Substitutions in a minibinder against a BlaI/MecI/CopY family regulator

The target was a BlaI/MecI/CopY family transcriptional regulator from Bacteroidota.

Target sequence: MEALTKTEEKVMQILWAIRKGFVKDVIDGMPDPKPPYNTISSLIRILEKKGFVGHRAYGKTHEYFPTVSKLAYRKFTFQSFLTNYFEGSPEKVVSFMVNEEKLSADEIQRIVELLDKEEKPPKKTGHAD

Starting binder sequence: MKAKEFIKMAADPEQSLEAKQLGARLLSYMEQLGANAGDKKAVKKILAKMEKTHNKLSDILFQ

Co-folded model of the target and the binder:
């Protein structure tokens, strides 16, 4: 699953709220001034390519609907938030993985080896102010 | 988006009181998570609360 831009998420927020709609219905949910039709249409097509939106044809027009639930996307964004939180603390990442996920001994050892490679110059650097 | 930037958005002076309170609560849970890292049951409970808080705050911030 890919992270959405702020604008892409706004379109999804509208689609999750209305459950299905045409491009005009999404525009109606946008704040004033309303964006151009082609701007929203292009965003919806990007969301289709990303696997967030499907469509049903009604003659020449498409009715769009979410294919990823709001709950599923929020779980993804929360997991991304936690991963970023642990970014500067490799020990916390390993501890979290062992406690919440069933990592193999080999996977744990590979993580430990990556952490050891960073350890090469352990001495304090000189103070620069 | 980095976790610090997400929390900073909640702390923006122009944010609603609710968003500011949720951001502060999220920081508190992050500290509790570190303090309880060896307690699997406590970690799961704290993570569930963090997820609810994060999701509610995300709805406010990305309106």

All structures and binding outcomes described here were predicted computationally, and none was measured.

(1) Substituting binder Ser58 to Phe and Phe62 to Ala was predicted to weaken the complex relative to the starting design, the first incumbent. In the binder's third helix, Ser58 had rested against target Arg74, and Phe62 against target Lys6 and Glu9. The mutant could not be placed reliably on the target. A ring at position 58 may have crowded the arginine, or alanine may have left the lysine and glutamate chains uncovered, but the two effects were not separated.

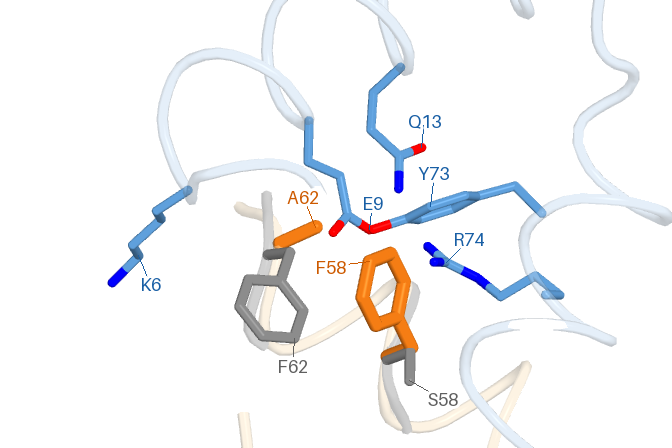
Binder Ser58 to Phe and Phe62 to Ala, with old side chains in gray, new ones in orange, and target Lys6, Glu9, Gln13, Tyr73 and Arg74 in blue. Only one of the repeated predictions is pictured each time, with dashes for its possible hydrogen bonds; a bond that most other predictions lack is treated as absent in the text.

(2) The binder with Leu47 to Tyr, Met50 to Phe and Asn55 to Tyr underperformed the incumbent in predicted binding. The original residues, all in the third helix, had contacted target Leu82, Phe78 and Arg74, respectively. No dependable arrangement of the complex emerged, suggesting that three added aromatic rings were more than this face could accommodate.

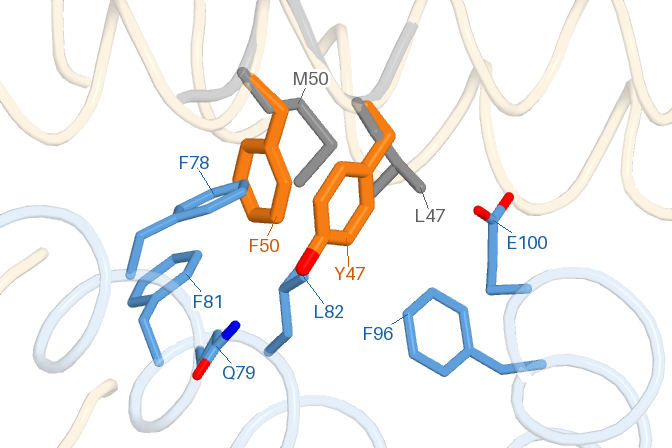
Binder Leu47 to Tyr and Met50 to Phe, with target residues including Phe78, Phe81, Leu82 and Phe96.

(3) When it came to binder Met50 to Phe alone, predicted binding got worse. The flexible methionine had lain against target Phe78, whereas the mutant had no well-defined binding mode. Although aromatic rings often pack well together, the space beside this one was probably too tight for a rigid, bulky partner.

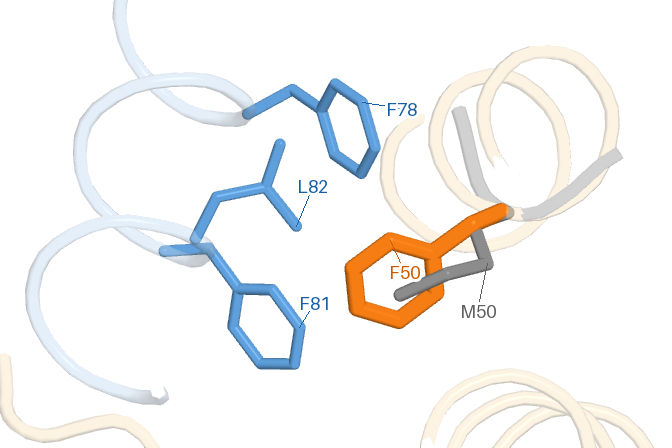
Binder Met50 to Phe, with target Phe78, Phe81 and Leu82.

(4) Set against the incumbent, the mutant carrying His54 to Val ranked lower in computed binding. From the third helix, binder His54 had reached target Thr77, Phe78 and Phe81, and with valine the placement of the binder became uncertain. The short, branched side chain presumably could not span the surface covered by the imidazole ring, and valine is also a relatively poor helix former.

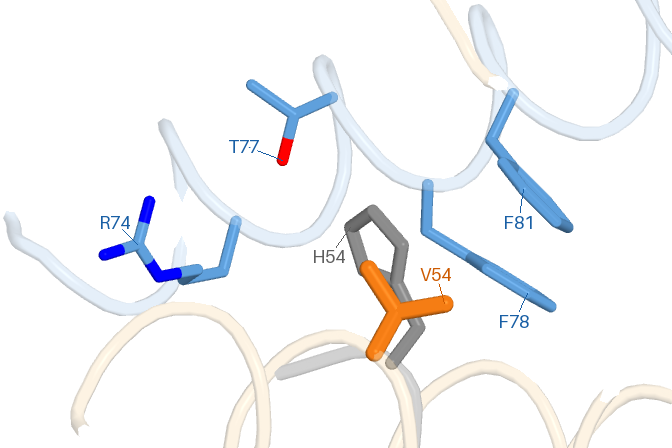
Binder His54 to Val, with target Arg74, Thr77, Phe78 and Phe81.

(5) Substituting binder Leu27 to Glu was expected to strengthen the complex, and this mutant became the incumbent. Neither side chain at this second-helix position made a persistent target contact, so direct interactions did not explain the gain. The binder shifted, however, bringing its Ala3 into packing contact with target Asn84 and its Leu33 against target Phe86. Exchanging a hydrophobic side chain for a charged one may therefore have acted indirectly, by changing how the binder was seated.

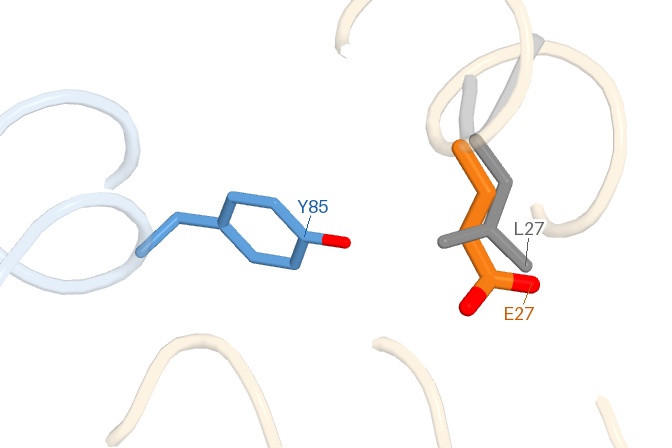
Binder Leu27 to Glu, with target Tyr85.

(6) The binder with Phe6 to Tyr and Lys44 to Ile fell far short of the incumbent in predicted binding. Binder Phe6, in the first helix, had packed against target Phe81, while binder Lys44, in the third, had no regular partner. The mutant gave no trustworthy model of the complex. Burying a hydroxyl group at a nonpolar contact was a plausible cause, although the loss of a soluble, helix-friendly lysine could also have contributed.

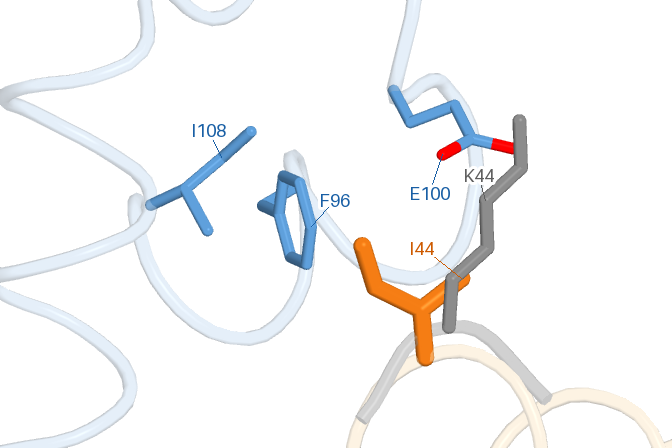
Binder Lys44 to Ile, with target Phe96, Glu100 and Ile108.

(7) With binder Lys2 to Thr and Ile7 to Leu, modelled binding improved, and both substitutions were carried forward. In the N-terminal loop, Lys2 had only grazed target Asn84, whereas threonine settled against it in a shifted complex. Binder position 7, in the first helix, contacted target Phe81 both before and after. The shorter threonine may have fitted more closely, or leucine may have better suited the helix and the neighboring ring; neither was tested alone.

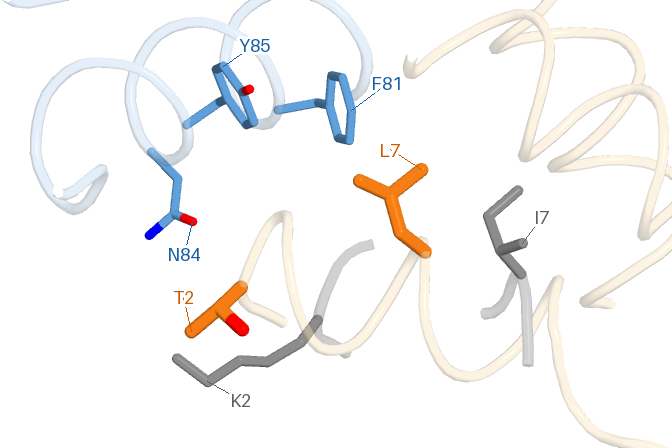
Binder Lys2 to Thr and Ile7 to Leu, with target Phe81, Asn84 and Tyr85.

(8) The binder substitution set Ala3 to Tyr, Lys41 to Asn and Phe62 to Ser stood far below the incumbent in the predictions. Ala3 had nestled against target Phe81 and Tyr85 and formed a backbone hydrogen bond with target Asn84. Binder Phe62 had covered target Lys6 and Glu9, while binder Lys41 had no lasting contact. No reliable docking remained. Tyrosine may have overfilled a site suited to a methyl group, and serine may have given up useful packing at the other end of the chain.

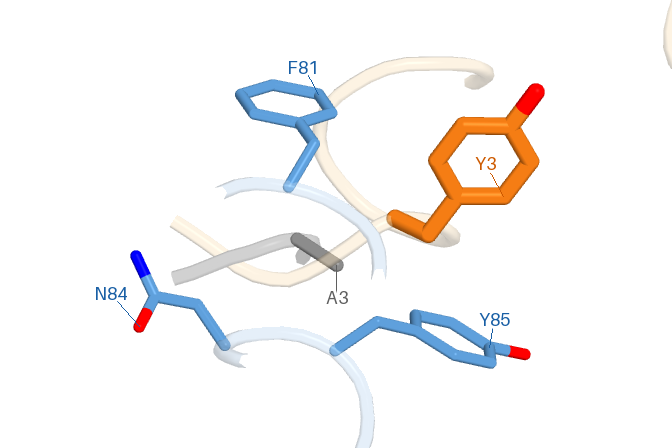
Binder Ala3 to Tyr, with target Phe81, Asn84 and Tyr85.

(9) Substituting binder Lys4 to Ala, Gly38 to Ala and Met50 to Ser was predicted to strengthen the complex, and all three passed into the new incumbent. Position 4, in the first helix, still only brushed target Asn84, loop position 38 still lacked a steady partner, and Ser50 kept the contact with target Phe78. The differences lay elsewhere: as the binder moved, its Leu7 gained target Tyr85 and its Met30 gained target Leu82 and Phe86, while its Thr2 lost the packing against target Asn84. A smaller residue at position 50 may have let the hydrophobic surfaces close together, although that substitution was not isolated.

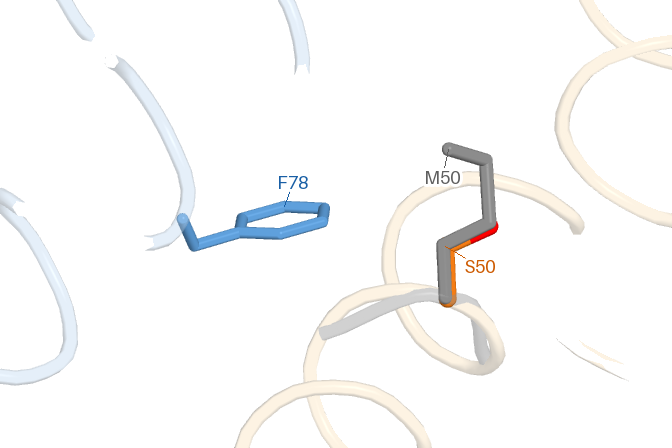
Binder Met50 to Ser, with target Phe78.

(10) The binder with Met9 to Ile, Met30 to Gln and Ser58 to Gln greatly underperformed the incumbent in computed binding. Met30, in the second helix, had lain among target Phe81, Leu82, Tyr85 and Phe86, while binder Met9 and Ser58 had touched target Lys6 and Arg74, respectively. The position of the mutant on the target was unresolved. A polar amide would be poorly suited to that hydrophobic cluster, but branching at position 9 or extra length at position 58 could have added to the loss.

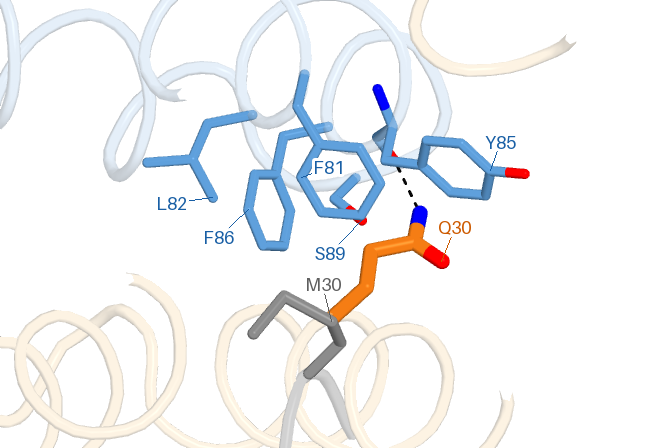
Binder Met30 to Gln, with target Phe81, Leu82, Tyr85, Phe86 and Ser89.

(11) As for the reversion of binder Ala38 to Gly, predicted binding stayed about where it was, and the incumbent kept its alanine. Neither residue at this loop position engaged the target consistently. The improvement in mutant 9 therefore probably came from position 4, position 50 or both.

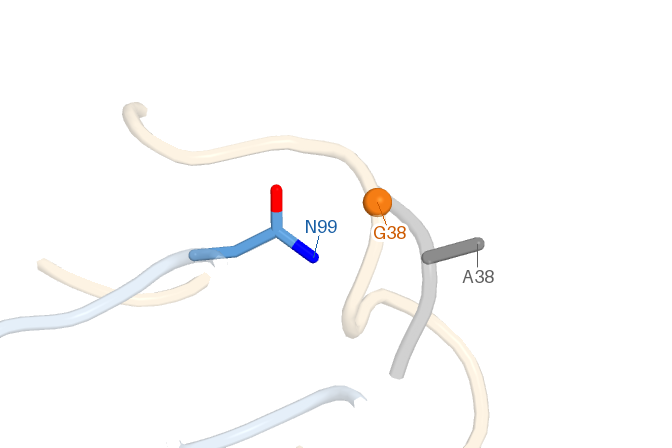
Binder Ala38 to Gly, with target Asn99.

(12) Compared with the incumbent, the mutant carrying Ser50 to Arg ranked far lower in modelled binding. Serine had fitted against target Phe78, and with arginine no credible complex was obtained. Together with the result for phenylalanine, this suggested limited room at binder position 50. Arginine would also have carried a charge into largely nonpolar surroundings.

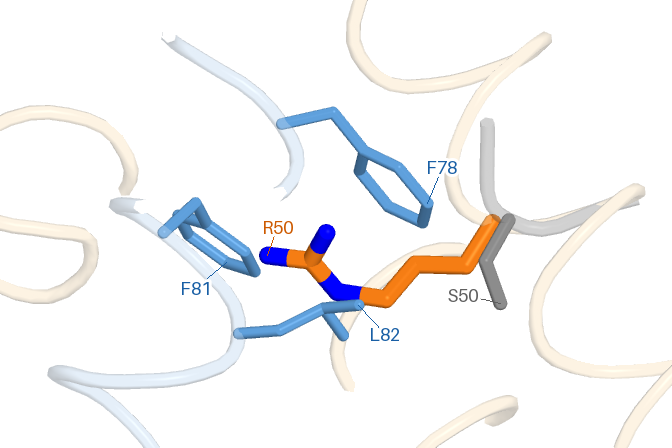
Binder Ser50 to Arg, with target Phe78, Phe81 and Leu82.

(13) Substituting binder Gly23 to Ala and Ser58 to Ile was expected to weaken the complex severely. Ser58 had packed against target Arg74, whereas isoleucine lost that contact and only skimmed target Glu9. Binder position 23, in the second helix, had no stable target contact in either form. The branched isoleucine may have fitted poorly beside the arginine, although an effect of the new methyl group at position 23 on the binder's own fold could not be excluded.

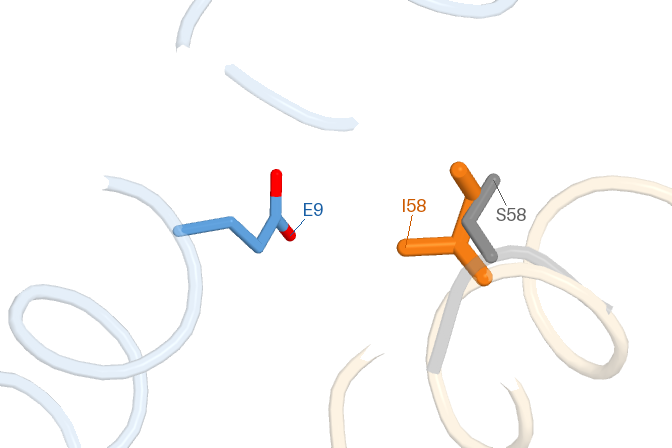
Binder Ser58 to Ile, with target Glu9.

(14) The binder with Leu61 to Tyr trailed the incumbent in predicted binding. Near the end of the third helix, leucine had made marginal contact with target Lys6, and tyrosine made no sustained contact at all. So small a change at the interface did not readily explain the result.

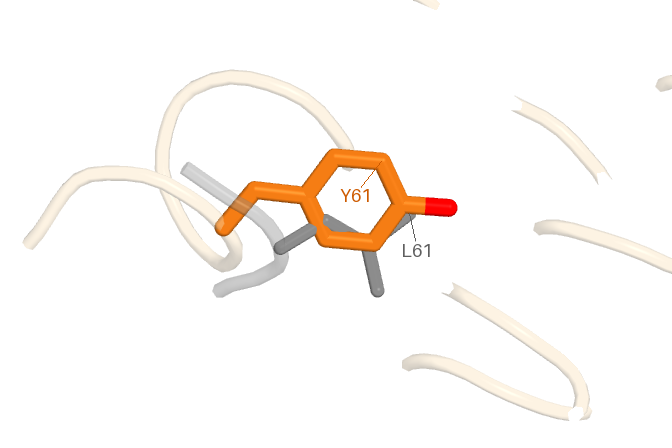
Binder Leu61 to Tyr, with no target residue near enough to be drawn.

(15) In the case of binder Leu33 to Arg, Leu47 to Lys and Glu51 to Lys, computed binding got much worse. Leu33 had contacted target Phe86, and Leu47 had lain against target Phe78, Leu82, Phe96 and Glu100. Binder Glu51 had also leaned on target Phe78. The mutant could not be positioned with any certainty. All three substitutions placed positive charge against mostly hydrophobic surface, where shedding water would probably be costly, but their separate contributions were unknown.

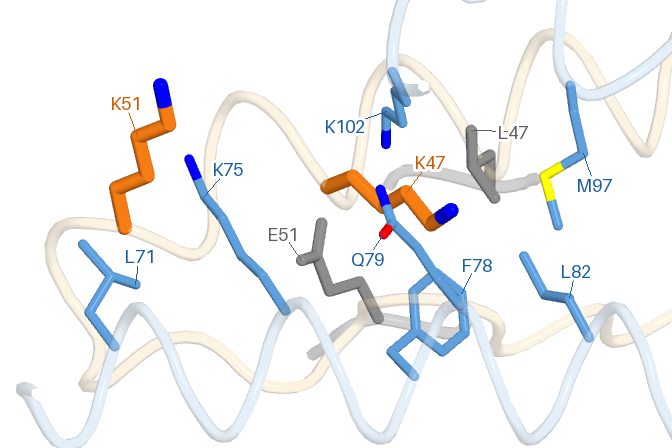
Binder Leu47 to Lys and Glu51 to Lys, with target residues including Lys75, Phe78 and Leu82.

(16) The binder substitution Asp59 to Asn stood below the incumbent in predicted binding. The aspartate, in the third helix, had formed salt bridges with target Lys70 and Arg74, whereas asparagine kept only a hydrogen bond to Lys70. The binder shifted and its Val43 met target Met97, which evidently did not compensate. Because aspartate and asparagine are nearly the same size, the loss of negative charge was the likely cause.

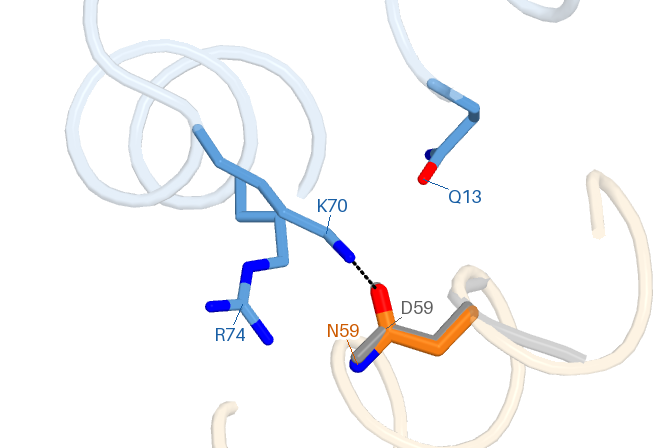
Binder Asp59 to Asn, with target Gln13, Lys70 and Arg74.

The best design overall was mutant 9, which combined Lys2 to Thr, Lys4 to Ala, Ile7 to Leu, Leu27 to Glu, Gly38 to Ala and Met50 to Ser. It ranked far above the starting design in predicted binding, and its interface was modelled with confidence.

Final binder sequence: MTAAEFLKMAADPEQSLEAKQLGARLESYMEQLGANAADKKAVKKILAKSEKTHNKLSDILFQ

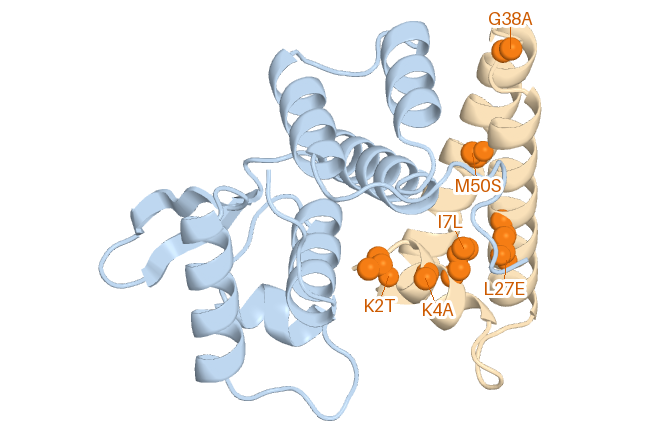
The whole final complex, with the target in pale blue, the binder in pale orange and side chains that differ from the start as orange spheres.

Overall, the predictions favored a binder that covered target Phe78, Phe81, Leu82, Tyr85 and Phe86 with closely fitting, mostly nonpolar side chains. Binder Phe6, Leu7, Leu26, Met30, Leu33 and Leu47 supplied that surface, along with the ring of His54 and the small residues Ala3 and Ser50. At the polar edge, the preferred arrangement had a negative charge at binder position 59 facing target Lys70 and Arg74, a small serine at position 58, and a phenylalanine at position 62 lying against target Lys6 and Glu9. Single substitutions supported Ser50, His54 and Asp59 in the binder, as well as Glu27 and Leu61 outside the main contacts. The other preferences rested on combined substitutions or on contacts alone. The predictions disfavored mutants that put bulky residues at binder positions 3, 50 or 58, put polar or charged groups at positions 6, 30, 33 or 47, removed the rings at positions 54 or 62, or neutralized position 59.